Researcher: The target is VapC, a ribonuclease from Actinomycetes, and the binder is a helical minibinder of 67 residues.

Target sequence: MTLVDVGVWLAAVWGKHQHHEVAATWIDEHPGNLLFCRVTQTGLLRLLSNPSVMGSDVVTRSGAWRVFDQLLEDERISWVDEPMELEGVFRAVSAREDNSHKLWTDDYLAAFAQTASVELATLDRKLAARYPSVQVVTLGTGAH

Starting binder: GESFDAYVRSLRRRLRLMLIVPVARLGSNEAVERYLRELLEEYRGDPSYEEIREYFEEFLEERRRRQ

The predicted pose of the binder on its target:
């Protein structure tokens, strides 16, 4: 079971994405279940409806929901509720003495994966070292 | 052979993902059908043309069953 980061979802469904081939291949070949949580669901919906991200391929908010619904037609893909005890783990990984405002979502997803005992898949090569208690699957992008 | 069957399975999965955003932008079954017809023309001469056409027909059929 693998919680999939928003960046991987976006790359997989959007053919013009720089990492589309890597993400689409990884999704296609993955042998286990692929998970959304509320944070990754809303993150994907937001990016798909953002013209600064999507350019001429931008969708309406209704269109973004159609993208999510089409993804869930694959029986390996499901949305899952927040695990019990998530807040305790989230506080433990995020209550640090810095002002790194861009880490909040990463900390949340790491806490989710840790608490639920699932893998976390990402395109960001820095996550594995940042969250040693989480089994991070980093998709290969180094040959670009 | 088995390598062709594996190729067709991979092609169908890649097509499914590639279609998600454009189909979501179009919305209606009529617009989607028109889009797929035009896209299929780009595959004329491709050795996999019939497999692609068959997949597009299955895609449209499944979509209609849900609406």
């Amino acid at each position: 079971m693998t919680l999939v980061d928003v960046g991987v979802w976006l790359a997989a469904v959007w053919g013009k994405h720089q990492h589309h081939e890597v993400a689409a291949t990884w999704i296609d070949e993955h042998p286990g279940n692929l998970l959304f949580c509320r944070v990754t669901q809303t993150g994907l919906l937001r990016l798909l409806s953002n013209p600064s991200v999507m350019g001429s391929d931008v969708v309406t908010r209704s269109g973004a929901w159609r993208v999510f619904d089409q993804l869930l037609e694959d029986e390996r893909i499901s949305w899952v509720d927040e695990p019990m005890e998530l807040e305790g783990v989230f506080r433990a990984v995020s209550a640090r003495e810095d002002n790194s405002h861009k880490l909040w979502t990463d900390d949340y997803l790491a806490a989710f994966a840790q608490t639920a005992s699932v893998e976390l898949a990402t395109l960001d090569r820095k996550l594995a070292a940042r969250y040693p208690s989480v089994q991070v699957v980093t998709l290969g992008t180094g040959a670009h | 052979g088995e390598s062709f069957d594996a190729y067709v399975r991979s092609l169908r999965r890649r097509l499914r993902l590639m279609l998600i955003v454009p189909v979501a932008r179009l919305g209606s079954n009529e617009a989607v059908e028109r889009y797929l017809r035009e896209l299929l023309e780009e595959y004329r001469g491709d050795p996999s043309y019939e497999e692609i056409r068959e997949y597009f027909e299955e895609f449209l059929e499944e979509r209609r069953r849900r609406q």

Where is the site?

Modeller: It spans target helices bearing V13, A24, I27, D28, V67, Q70, L71 and E73, plus the S56–V59 loop. The binder approaches mainly with its first helix. All the structures and outcomes here are computed, not measured.

Researcher: Each mutant is compared with the baseline, the best design so far. What about R16Q/V21M? Binder R16 hydrogen-bonds to the backbone of target Q70, and binder V21 rests on target V13.

Modeller: Predicted binding is about the same, so the baseline stays. Q16 keeps the hydrogen bond, and M21 also reaches target L48. There seems to be room for a flexible hydrophobic side chain at 21.

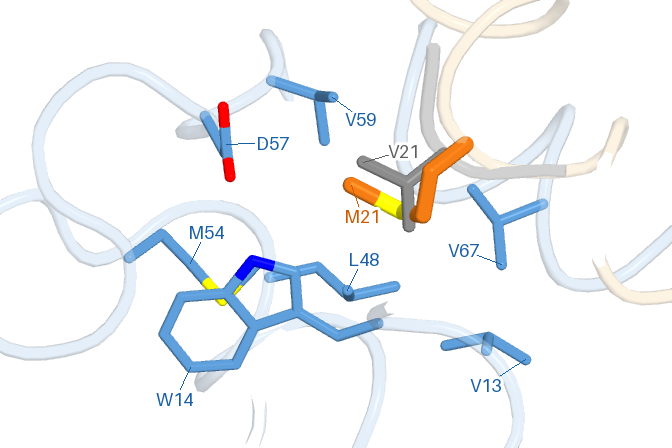
V21M near target V13, L48 and M54, with the old side chain gray, the new one orange and target residues blue. Dashes in these pictures mark polar contacts in a single prediction; a bond that most other predictions lack is treated as absent in the text.

Researcher: And R16Q alone, at that same Q70 contact?

Modeller: It comes out level in the prediction. Q16 only grazes target Q70, suggesting that this hydrogen bond contributes little by itself.

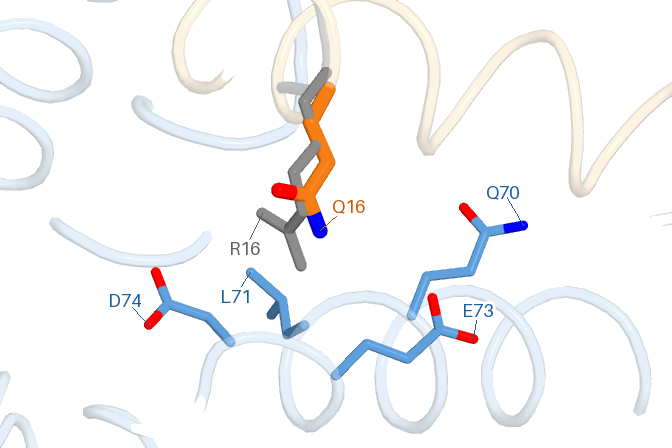
R16Q beside target Q70, L71, E73 and D74.

Researcher: Binder R66, in the third helix, forms a salt bridge with target E73. What does R66N do?

Modeller: The prediction hardly moves. N66 has no lasting target contact, so the bridge looks dispensable here, perhaps because water competes for it.

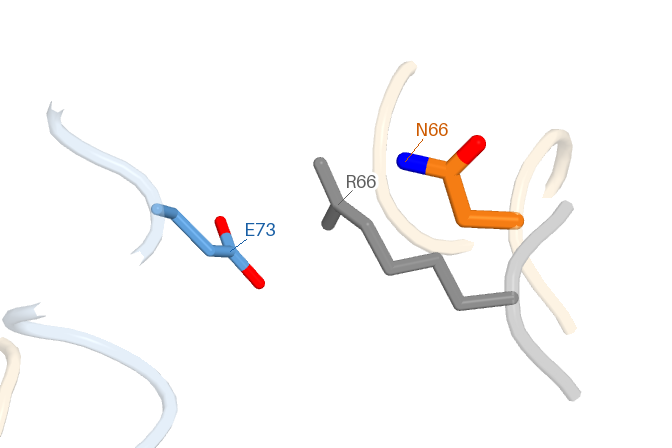
R66N with target E73.

Researcher: Binder I20 sits against target V67, Q70 and L71. How does I20W fare?

Modeller: It is a poorer predicted binder, and the complex has no reliable arrangement. Tryptophan is probably too bulky for the space isoleucine fills.

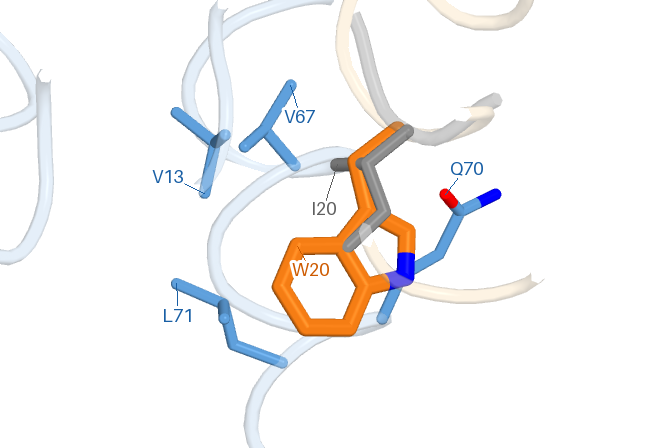
I20W among target V13, V67, Q70 and L71.

Researcher: What about Q67N, at the binder's tip, which makes no steady target contact?

Modeller: Predicted binding is essentially unchanged. N67 also stays clear of the target, so we keep the starting design.

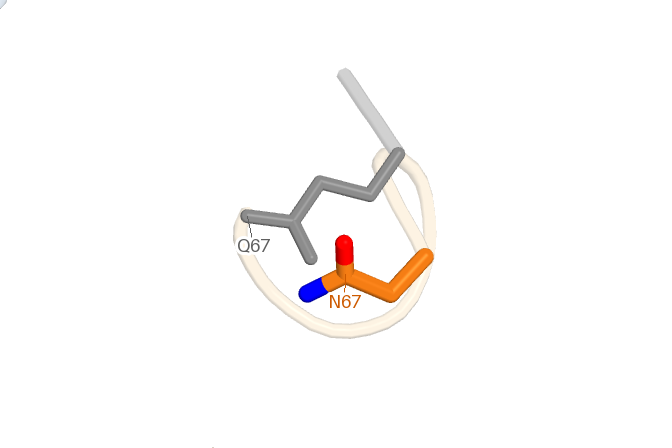
Q67N, with no target residue near enough to draw.

Researcher: Consider V23A/R25A. Binder V23 has no regular contact, while R25 hydrogen-bonds to the backbone of target S56 and V58 and lies against D57 and V59.

Modeller: This mutant ties with the baseline in the prediction and is not kept. A25 merely brushes the loop, and A23 stays off the target. Binder R16 gains a salt bridge to target E73, and binder V21 meets target V67, which may offset the loss.

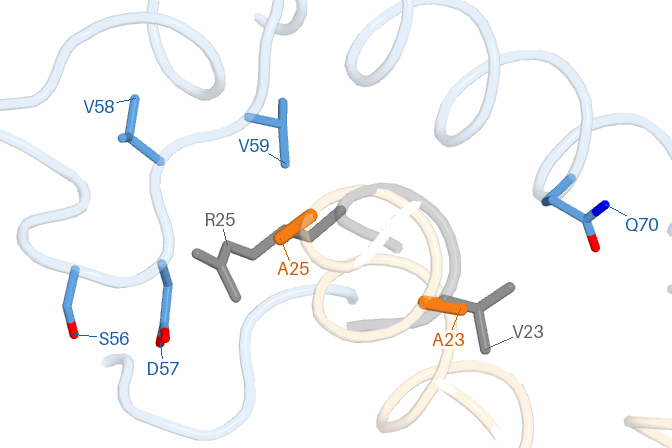
V23A/R25A with target S56–V59 and Q70.

Researcher: And P22R/R25A? It removes the same loop contacts and replaces a binder proline with no steady target partner.

Modeller: It is predicted to bind better and becomes the baseline. R22 forms a salt bridge with target D57, and A25 packs against that aspartate. Binder R16 bridges to target E73, and binder V21 gains a backbone hydrogen bond with target V13. The new charge pair may help, as may removing a proline from a helix, but P22R is not tested alone.

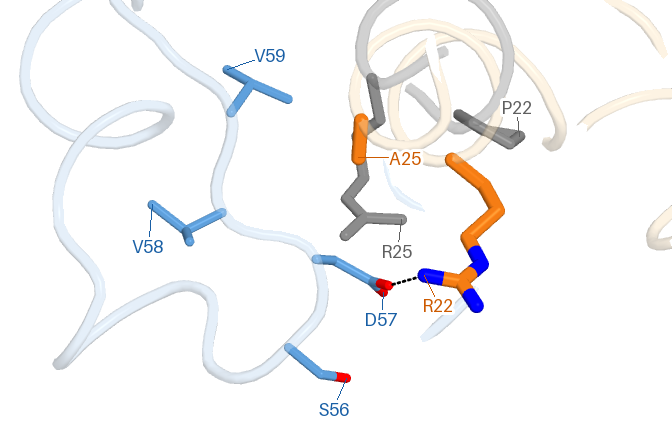
P22R/R25A beside target loop residues S56–V59.

Researcher: What happens with R14H/V21W? Binder R14 leans on target D28, and V21 touches target V13 and W14.

Modeller: It falls far behind in the prediction, with no dependable placement on the target. Tryptophan may overfill a spot that accepts methionine, and histidine offers D28 little positive charge. Either could be responsible.

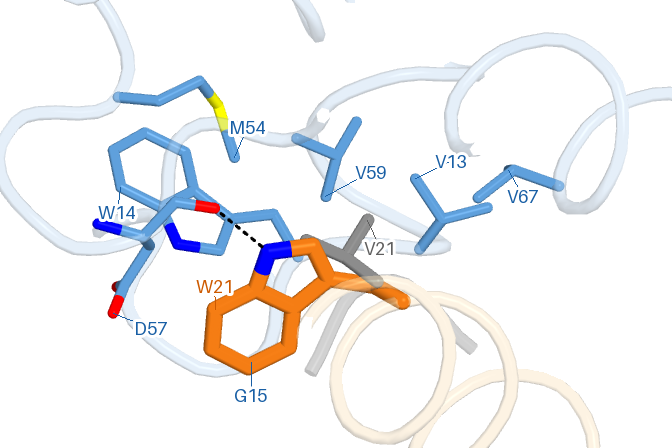
V21W near target V13, W14, M54 and V67.

Researcher: How about L17T/A24Y? Binder L17 packs against target A24 and I27, and the binder's own A24 hydrogen-bonds through its backbone to target R66.

Modeller: That is a much poorer predicted binder, and its position is uncertain. Threonine offers less hydrophobic surface, while tyrosine may crowd a close backbone approach. Their effects cannot be separated.

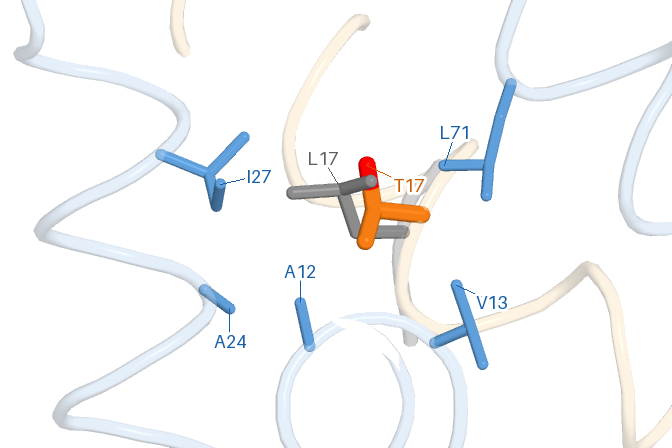
L17T near target V13, A24, I27 and L71.

Researcher: And R16Y/A24R? Binder R16 now contacts target Q70 and E73, and binder A24 has that backbone bond to target R66.

Modeller: It is predicted to bind far worse, and it docks differently. Y16 lies against target R66, V67 and Q70, hydrogen-bonding to that arginine, while R24 bonds to the backbone of target S56 and V58. These contacts apparently cannot make up for losing the earlier fit.

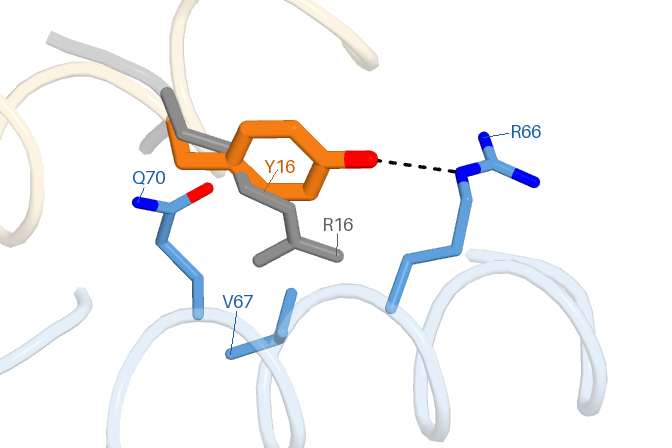
R16Y with target R66, V67 and Q70, the old binder overlaid on the new pose.

Researcher: What does R16K do to those Q70 and E73 contacts?

Modeller: It comes out ahead in the prediction and is the new baseline. K16 keeps the hydrogen bond and salt bridge and also packs against target Q70. Elsewhere, binder R14 gains a salt bridge with target D28, and binder V21 meets target V67 but loses its backbone bond. The slimmer lysine may let the helix settle more snugly while retaining the charge.

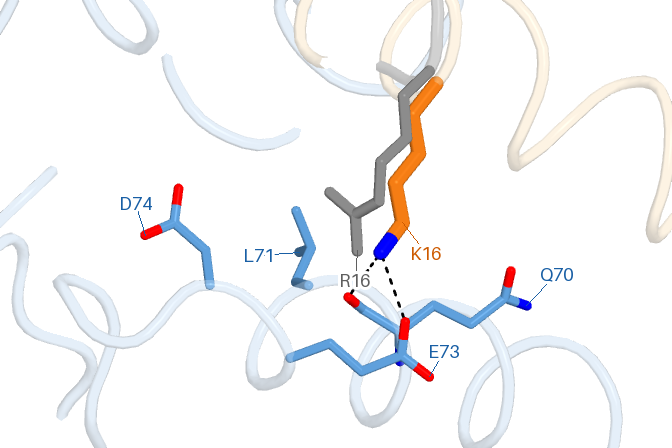
R16K beside target Q70, L71, E73 and D74.

Researcher: What about L17Y, where the binder's leucine meets target A24 and I27?

Modeller: It is predicted to bind worse. Y17 touches target A12, I27 and L71 and hydrogen-bonds to D74, but it leaves target A24, and binder V21 loses target V67. The larger ring probably disturbs how the helix sits.

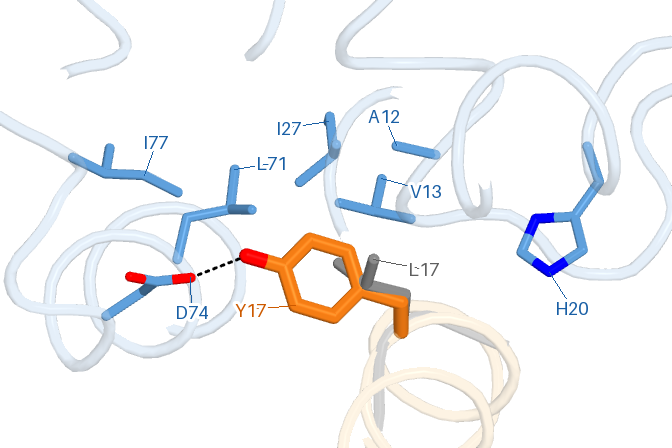
L17Y among target A12, I27, L71 and D74.

Researcher: Binder R14 packs against target D28 and pairs with its charge. How does R14Q do?

Modeller: It comes out behind in the prediction. Q14 still touches D28 and hydrogen-bonds to it, so the lost positive charge is the likely cause.

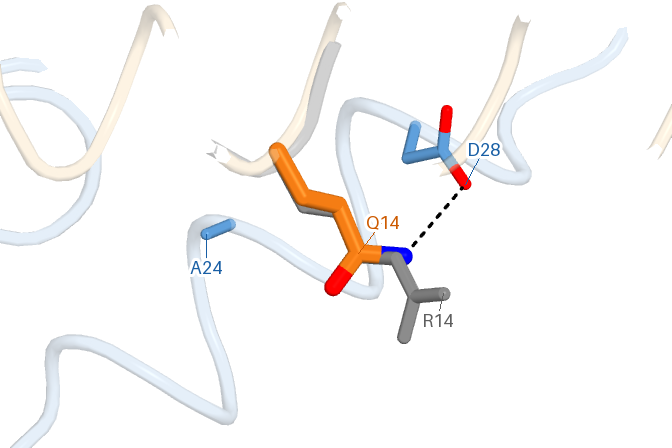
R14Q with target A24 and D28.

Researcher: And V23A/L60F? Neither binder residue, in the first and third helices respectively, has a steady target contact.

Modeller: This is a better predicted binder, and both mutations join the baseline. Neither new residue engages the target, although binder I20 regains target L71 and binder R66 hydrogen-bonds to target Q70. Direct contacts at the mutated positions don't explain the gain, which may reflect the binder's internal packing.

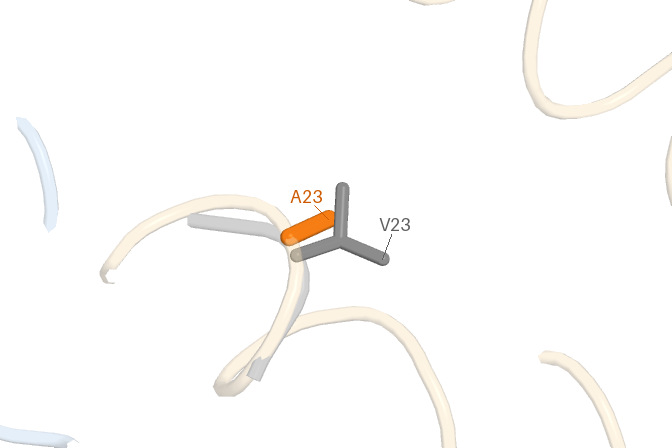
V23A, with no target residue within drawing range.

Researcher: What of L17I/F59M? Binder L17 rests on target A24 and I27, and F59 just skims target Q70.

Modeller: Predicted binding is far worse, with no trustworthy docked position. Isoleucine branches nearer the backbone and may fit poorly, or losing F59 may loosen the binder's fold. Neither mutation is tested singly.

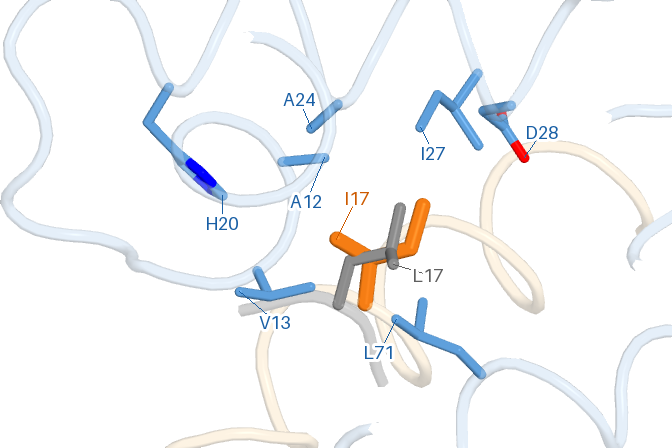
L17I near target V13, A24, I27 and L71.

Researcher: Binder A25 lies against target D57. What if A25R restores the original arginine?

Modeller: It comes out far behind in the prediction. R25 recovers its hydrogen bonds to the backbone of target S56 and V58, so the contacts don't explain the drop. Arginine was tolerated here before binder R22 arrived, and the two may repel or crowd each other near target D57.

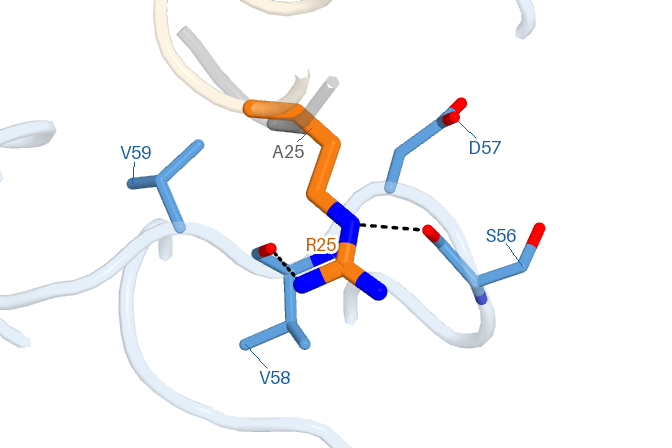
A25R beside target S56, D57, V58 and V59.

Researcher: How about R14F/K16Y? Binder R14 touches target T25 and bridges to D28, while K16 holds target Q70 and E73.

Modeller: It is a far poorer predicted binder, with no convincing pose. Both positive charges give way to bulky rings, which probably suit these acidic partners badly.

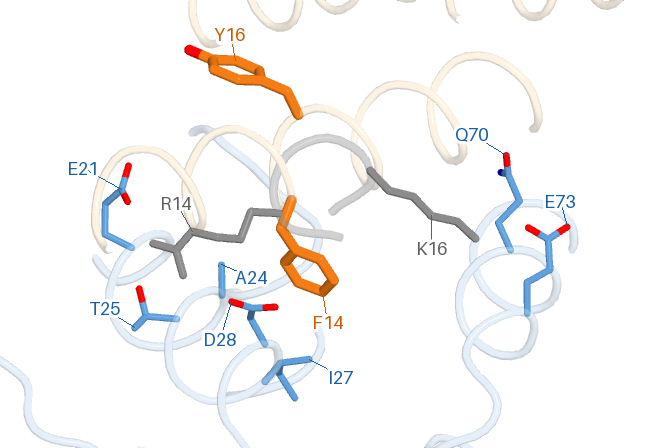
R14F/K16Y overlaid on the earlier design's pose, near target T25, D28, Q70 and E73.

Researcher: And M18Q? Binder M18 only lightly touches target G15 and H20.

Modeller: It is predicted to bind worse. Q18 makes faint contacts with target A12, V13, G15 and H20, and binder I20 loses target V13. A polar amide may suit the edge of this hydrophobic patch less well.

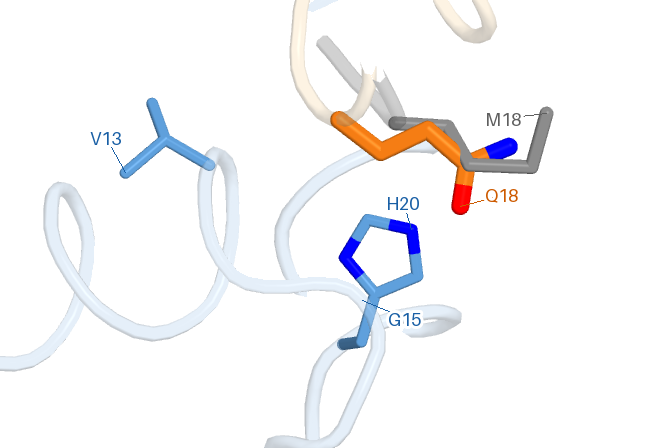
M18Q near target V13, G15 and H20.

Researcher: Which design is best overall?

Modeller: The one carrying R16K/P22R/V23A/R25A/L60F. It is predicted to bind far better than the start, and its modelled interface is confident.

Final binder: GESFDAYVRSLRRRLKLMLIVRAAALGSNEAVERYLRELLEEYRGDPSYEEIREYFEEFFEERRRRQ

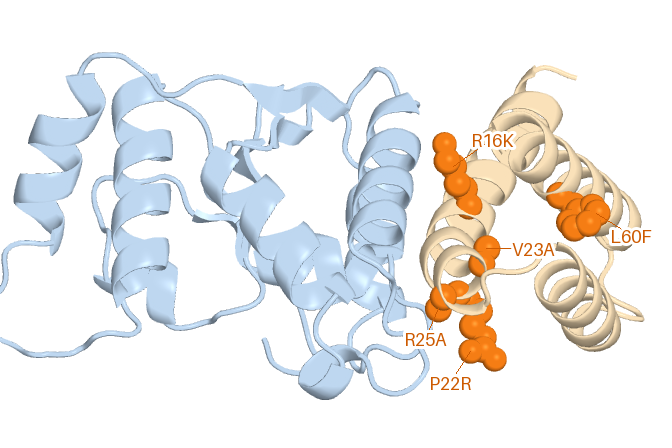
The final complex, with the target pale blue, the binder pale orange and side chains that differ from the start as orange spheres.

Researcher: So what does this target want from a binder?

Modeller: The predictions favor a helix with a hydrophobic center flanked by positive charges. Binder L17, I20 and V21 form the center, covering target V13, A24, I27, V67 and L71, with methionine preferred over glutamine at 18. Around them, binder R13 and R14 pair with target D28, binder K16 with target Q70 and E73, and binder R22 with target D57. With R22 present, alanine is favored at 25.

The predictions argue against large aromatics at binder positions 17 and 20, a neutral residue at 14, and arginines at both 22 and 25. Bulk at 16 or 24 and tryptophan at 21 also look risky, though that evidence comes only from paired mutations.